Designing a minibinder against a bacterial nucleotidyltransferase substrate binding protein

How can a small helical protein cover a surface where acidic and basic side chains lie among nonpolar ones? Burying nonpolar groups generally pays, but burying a charge without a partner is costly. That is the problem at this site on a bacterial nucleotidyltransferase substrate binding protein of the TIGR01987 family.

Target sequence: MKDLRLILWEIDKHLQRLLYAKEKIESWGELSPDFLKDNEKVETIDSFVLRFSKMQDSMGEKLFPQTLSSLGEEVRNKPFIDILNRLEQLELLDAKEWKKLRELRNLLTHTYPWEEEELIDNLREALKASERLKEIYEKFKEYLAKRGLPER

Starting binder: MENLTREERIFIILAKIWKATWQIAMALTDIVDEDEDDDSEENREIWFIVLKLLSIKATVSRLMRKIVKQQ

In silico complex, binder last:
């Protein structure tokens, strides 16, 4: 769990499955509450939301502190806000943007099934936000790679 | 003691299933994704369980929507 190589393997898998679900959803055309009447479409949407959530969890809980630890910084018992602010100082992410990604994830998982227009609106925003999530992750990978991390 | 109708009691139970299926699917995904052996038979079986949980969740979601829209 502390191995940077395994953390990146896990997040790569989340991203792969996130993008697969995203492409399927986008192939349906313009988003509509009518999609929520089709169980297979709802399953695909839930798969997207699951991976959107898991990728953020793995990045925040594992990649972010491990990135700083790999640079020789002490992260044990450091509040998450301090980890996030340090990564922003390193220009790896925008802390406000990260908080908005988390808020959108929370909206998607707490929107009730009958709030169809809100769910579709939030899904539309999450599909766009997933591109930003991918870009943030790839920035972390590039940053680490320039420093020879993870180790061979 | 609250005097709930049958439909109100059904809806409360559906909401519990809706939340539980999501939480369990999330937990099982963690276990599978932590395993380097992506193709193991056990992990494939666990993935089938996750898919079934999402199918149950989708059905429950549709029924909850129907109840709310008709009431």
């Amino acid at each position: 769990m502390k191995d940077l190589r395994l953390i990146l393997w896990e997040i790569d898998k989340h991203l792969q499955r996130l993008l697969y679900a995203k492409e399927k959803i986008e192939s349906w055309g313009e988003l509509s509450p009518d999609f929520l009447k089709d169980n297979e479409k709802v399953e695909t949407i839930d798969s997207f939301v699951l991976r959107f959530s898991k990728m953020q969890d793995s990045m925040g809980e594992k990649l972010f502190p491990q990135t700083l630890s790999s640079l020789g910084e002490e992260v044990r018992n450091k509040p998450f806000i301090d980890i996030l602010n340090r990564l922003e100082q390193l220009e790896l992410l925008d802390a406000k943007e990260w908080k908005k990604l988390r808020e959108l994830r929370n909206l998607l998982t707490h929107t009730y099934p009958w709030e169809e227009e809100e769910l579709i609106d939030n899904l539309r925003e999450a599909l766009k936000a997933s591109e930003r999530l991918k870009e943030i992750y790839e920035k972390f990978k590039e940053y680490l790679a320039k420093r020879g991390l993870p180790e061979r | 003691m609250e005097n709930l109708t049958r439909e109100e009691r059904i809806f409360i139970i559906l909401a519990k299933i809706w939340k539980a299926t999501w939480q369990i699917a999330m937990a099982l995904t963690d276990i599978v994704d932590e395993d380097e052996d992506d193709d193991s038979e056990e992990n494939r079986e666990i993935w089938f369980i996750v898919l079934k949980l999402l199918s149950i969740k989708a059905t429950v979601s549709r029924l909850m929507r129907k109840i709310v829209k008709q009431q």

All structures and binding outcomes here come from a predictive model, not from measurement. Each variant mutates the binder and is compared with the working design, the best so far, which is initially the starting binder.

What does L54H/A58T do in the binder's second helix, where Leu54 grazes target Glu43, Asp46 and Ser47, and Ala58 rests against target Asn39 and Val42? The variant is far less likely to bind, by the model, and cannot be placed reliably. Polar or bulkier groups may fit poorly here.

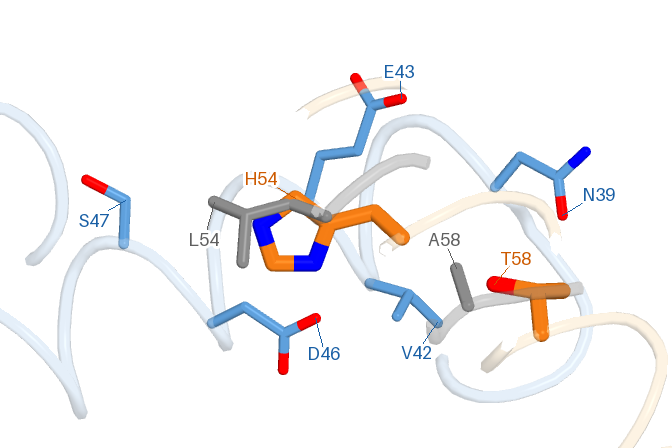
L54H/A58T near target Asn39, Val42, Glu43 and Asp46, with old side chains gray, new ones orange and target residues blue. In every panel, a dashed line is a polar contact in that particular model; the text counts only contacts that most of the models share.

What if A58T comes instead as D30E/A58T, lengthening the acid that pairs with target Lys54? This is predicted to weaken binding greatly. Glu30 keeps the salt bridge but approaches target Glu61, and Thr58 adds contact with target Glu43. Charge repulsion or crowding could be responsible, and A58T, shared by both variants, is suspect.

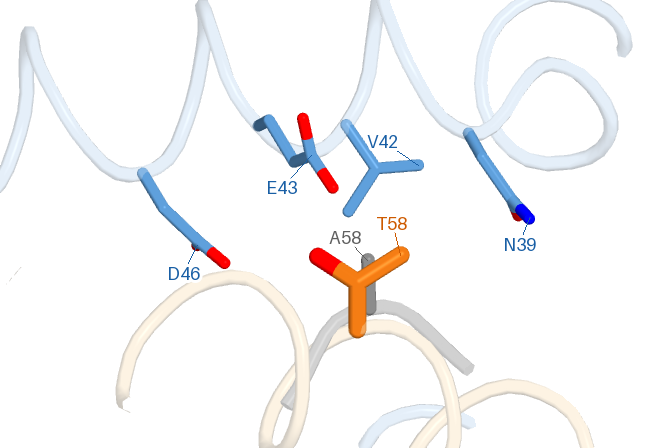
A58T beside target Asn39, Val42 and Glu43.

How does W18K/W22K fare in the first helix, where Trp18 lies against target Tyr112 and Pro113, and Trp22 against target Asp46, Val49, Leu50 and Thr109? It is a much poorer predicted binder, with no dependable placement. Flexible, charged lysines probably cannot replace broad rings on these largely nonpolar patches.

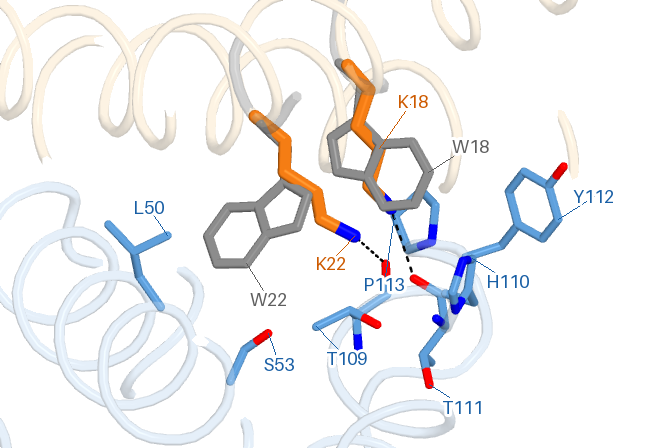
W18K/W22K with target Leu50, Thr109, Tyr112 and Pro113.

What follows from D33V/S55T, given that Asp33 pairs with target Lys13, Arg17 and Arg51 and hydrogen-bonds to His14, while binder Ser55 hydrogen-bonds to target Glu43? The pair is computed to be unfavorable. Val33 meets target Glu10 and His14 without salt bridges, and Thr55 keeps the bond while pressing against Glu43. Either branched side chain might fit awkwardly, but their effects cannot be separated.

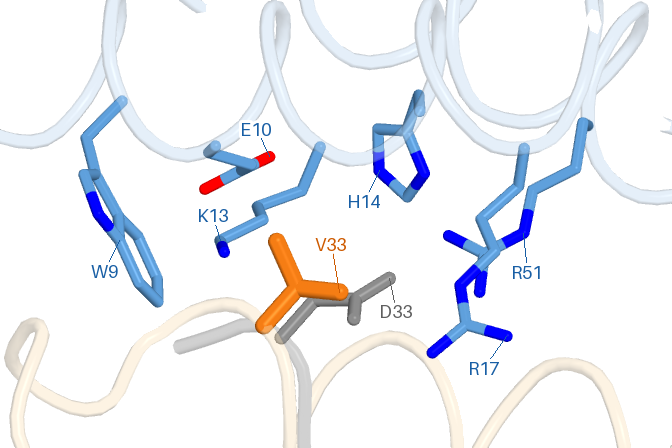
D33V among target Glu10, Lys13, His14, Arg17 and Arg51.

What about T29V/R65K, where Thr29 touches target Leu50, and Arg65 pairs with target Glu116 and hydrogen-bonds to the target backbone at Leu36 and Pro113? The model finds this variant less likely to bind. Val29 still touches Leu50, and Lys65 retains the salt bridge but loses the Pro113 bond. Arginine's forked tip may span the two backbone sites better, although the valine could also contribute.

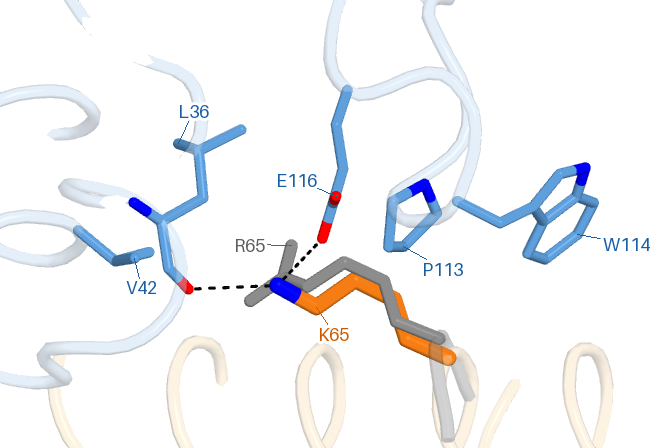
R65K near target Leu36, Pro113 and Glu116.

How does I10A/M26E compare, when Ile10 has no lasting target contact and Met26 lies against target Leu50 and Lys54? Predicted binding is about the same, so the starting binder remains the working design. Glu26 keeps both contacts, presumably through its hydrocarbon stem.

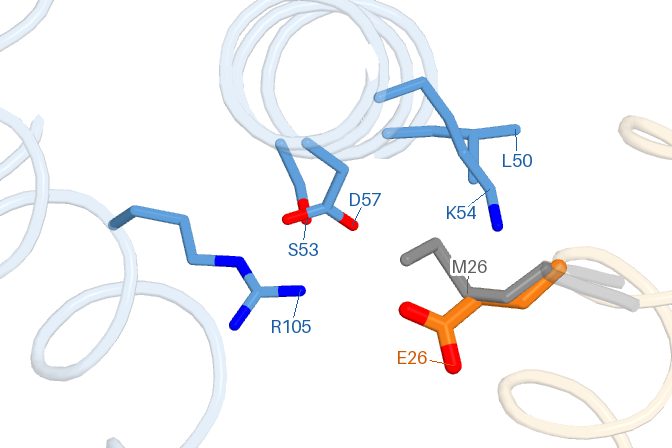
M26E beside target Leu50 and Lys54.

What happens with K57N/V68L, which changes the lysine paired with target Asp46 and the valine against target Trp114? Binding is predicted to weaken sharply, and the model settles on no reliable complex. Asparagine cannot form the salt bridge and leucine may crowd the ring, so either could be the cause.

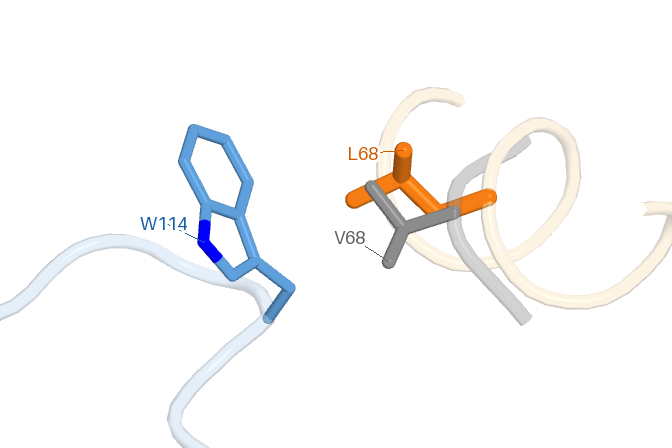
V68L beside target Trp114.

What does A15L/S61A do, where Ala15 has no consistent partner and Ser61 sits against target Pro113? This variant is a better predicted binder and becomes the working design. Leu15 reaches target Tyr112, Ala61 stays against Pro113, and binder Met64 gains contact with target Trp114. Together the mutations probably give this target loop a more complete nonpolar cover.

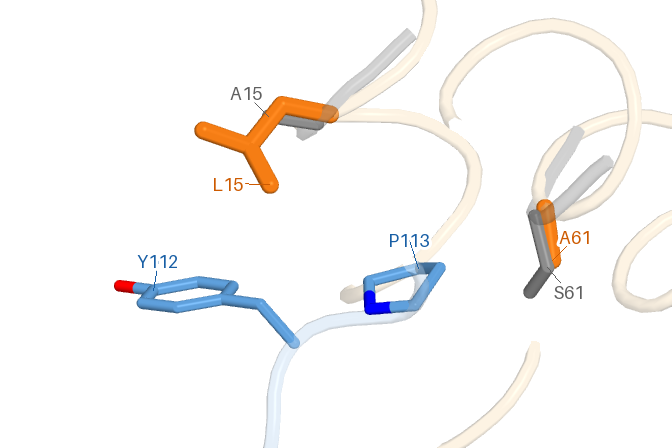
A15L/S61A with target Tyr112 and Pro113.

How does F11L/D33A fare, replacing the ring against target Trp114 and the acid paired with target Lys13 and Arg51? The prediction hardly moves, and neither mutation is kept. Leu11 only brushes Trp114, while Ala33 meets target Glu10. Both the ring and those salt bridges appear dispensable here.

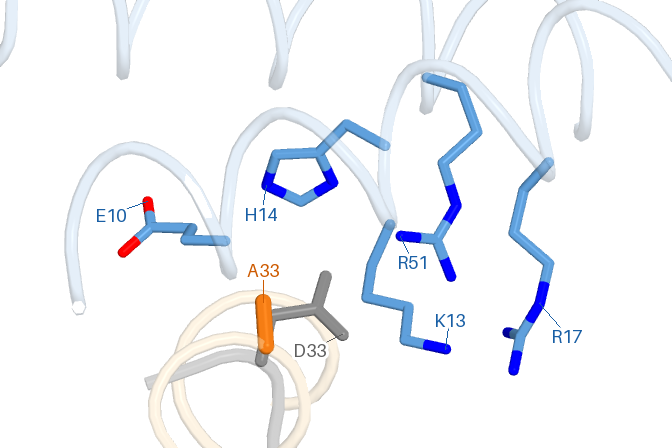
D33A near target Glu10, Lys13 and Arg51.

What comes of D30S/E34A/E36A, when Asp30 pairs with target Lys54, Glu34 pairs with target Lys62 and touches Lys2, and Glu36 touches target Leu6? The set is computed to be roughly neutral and is not adopted. Ser30 hydrogen-bonds to Lys54, and the alanines make only glancing contacts. Water may compete well enough with these salt bridges that they add little.

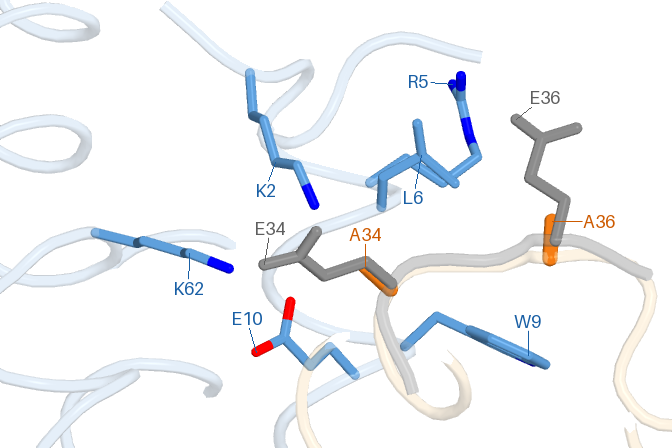
E34A/E36A with target Lys2, Leu6 and Lys62.

What if Phe11, against target Trp114, changes alongside Arg44, which has no stable target contact, in F11L/R44K? The variant is about as likely to bind, by the model, and the working design stands. Leu11 again only skims Trp114 and Lys44 finds no partner, further suggesting that position 11 needs no aromatic ring.

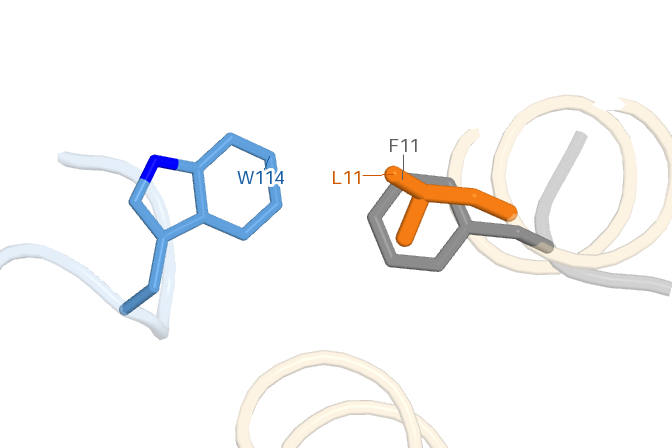
F11L beside target Trp114.

How does D30T/V32S compare, with Asp30 bridging to target Lys54 and Val32 grazing target Lys13? Predicted binding is essentially unchanged, and the pair is set aside. Thr30 hydrogen-bonds to Lys54 and Ser32 remains peripheral. A neutral polar partner seems sufficient for Lys54.

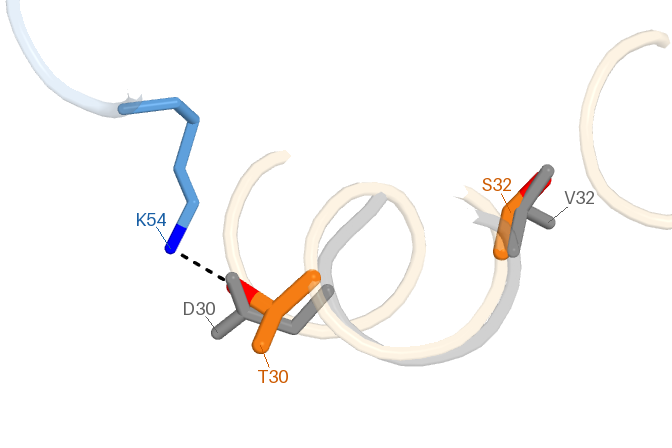
D30T/V32S with target Lys54.

What does D33A/E34S/K69A do, given salt bridges from Asp33 to target Lys13 and Arg51, Glu34 to target Lys62, and Lys69 to target Glu116? The computed effect is negligible, so the working design stays. Ala33 and Ser34 only brush the target, Ala69 has no lasting contact, and binder Arg65 also loses its bridge to Glu116. These charge pairs apparently contribute little overall.

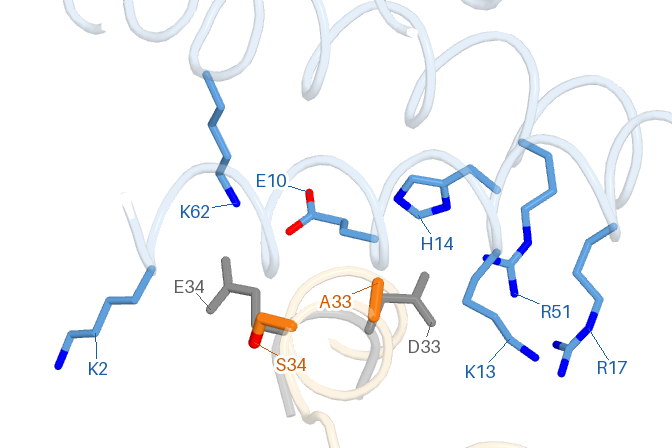
D33A/E34S near target Glu10, Lys13, Arg51 and Lys62.

What about M26E/D33A/W47S, where Met26 touches target Leu50 and Lys54, Asp33 pairs with target Lys13 and Arg51, and Trp47 grazes target Arg17 and Arg51? The combination is predicted to strengthen binding, and all three mutations enter the working design. Glu26 rests against Lys54, Ala33 meets target Glu10, and Ser47 has no steady partner. Binder Leu54 settles against target Asp46, while binder Thr29 loosens from Leu50. These contacts do not clearly explain the gain. Removing a bulky, little-used tryptophan may help the helices seat, but no variant isolates W47S.

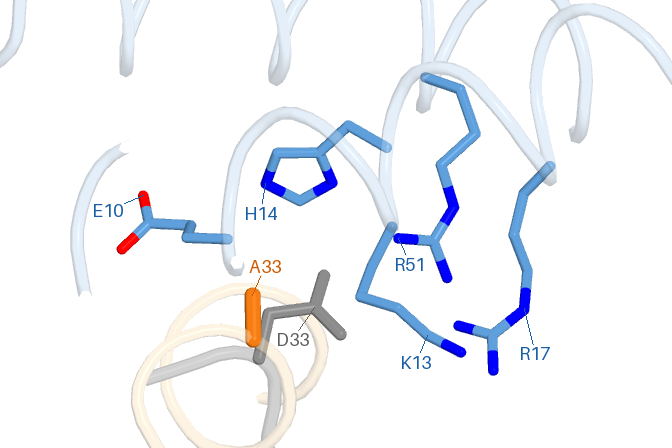
D33A among target Glu10, Lys13, His14 and Arg51.

What happens with T29V/R65E, when Thr29 now skims target His14, Leu50, Arg51 and Lys54, and Arg65 engages target Leu36, Pro113 and Glu116? The result is a poorer predicted binder. Val29 fits more closely against Leu50, Arg51 and Lys54, but Glu65 loses both backbone hydrogen bonds and puts a negative charge beside Glu116. Those changes plausibly explain the decline, though T29V again cannot be excluded.

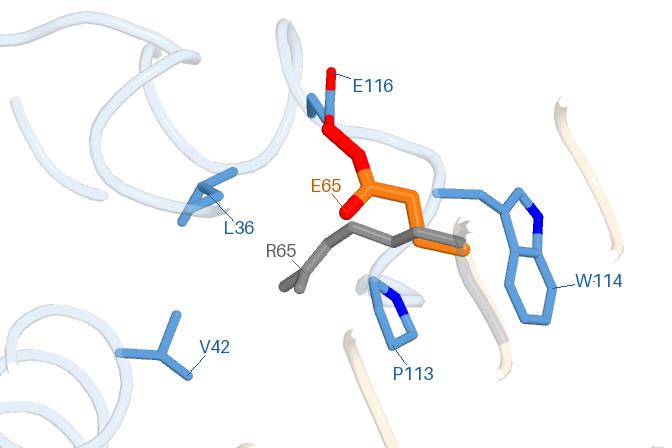
R65E near target Leu36, Pro113 and Glu116.

How does I10A/A33S fare, with Ile10 lacking a regular partner and Ala33 against target Glu10? The model sees little difference in binding, and the pair is not kept. Ser33 retains that contact and adds a hydrogen bond to target His14, which may merely replace one to water.

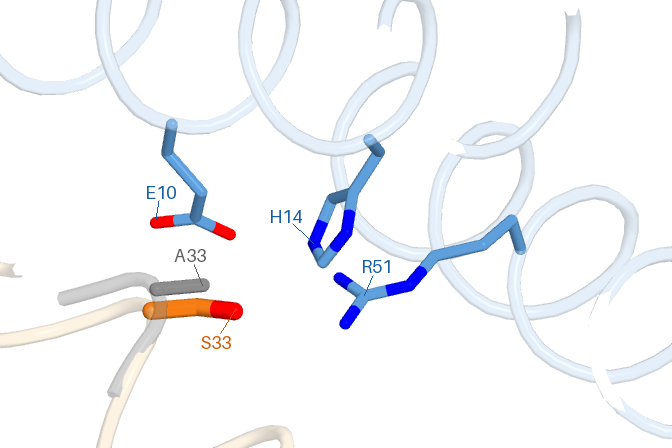
A33S beside target Glu10, His14 and Arg51.

What does W18M/R65F do, where Trp18 covers target Tyr112 and Pro113, and Arg65 bonds to the target's backbone and Glu116? It is computed to be strongly unfavorable. Met18 keeps only Pro113, and Phe65 lies against target Trp114 and Glu116 without the arginine's polar bonds. Binder Leu15 also loses Tyr112, and binder Trp22 loses target Thr109. The two mutations together probably loosen the hold on the target loop.

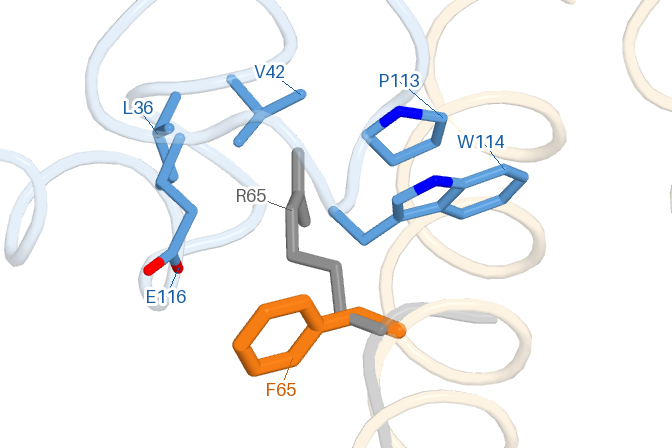
R65F near target Pro113, Trp114 and Glu116.

The best design overall carries A15L/M26E/D33A/W47S/S61A and is a far better predicted binder than the start.

Its sequence is: MENLTREERIFIILLKIWKATWQIAEALTDIVAEDEDDDSEENREISFIVLKLLSIKATVARLMRKIVKQQ

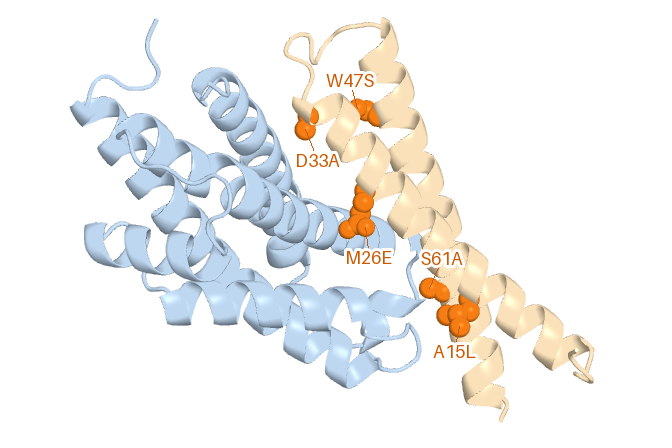
The whole final complex, with the target pale blue, the binder pale orange and side chains that differ from the start as orange spheres.

The predictions favor a binder that wraps target Tyr112, Pro113 and Trp114 in nonpolar side chains, namely Leu15, Trp18, Ala61, Met64 and Val68, and lays Trp22 across target Val49 and Leu50. They also favor keeping binder Arg65 for hydrogen bonds to the target backbone, Lys57 opposite target Asp46, and Leu54 and a small Ala58 against the neighboring target helix. Because mutations come in groups, these individual roles are inferences.

The binder's outlying salt bridges appear to matter less. Position 30 accepts serine or threonine, positions 33 and 34 accept alanine or serine, and the best design has glutamate at 26 and a small serine at 47. The predictions disfavor combinations that replace binder Trp18, Trp22, Leu54, Lys57 or Arg65, enlarge Ala58 or Val68, or introduce Val29, Glu30, Val33 or Thr55.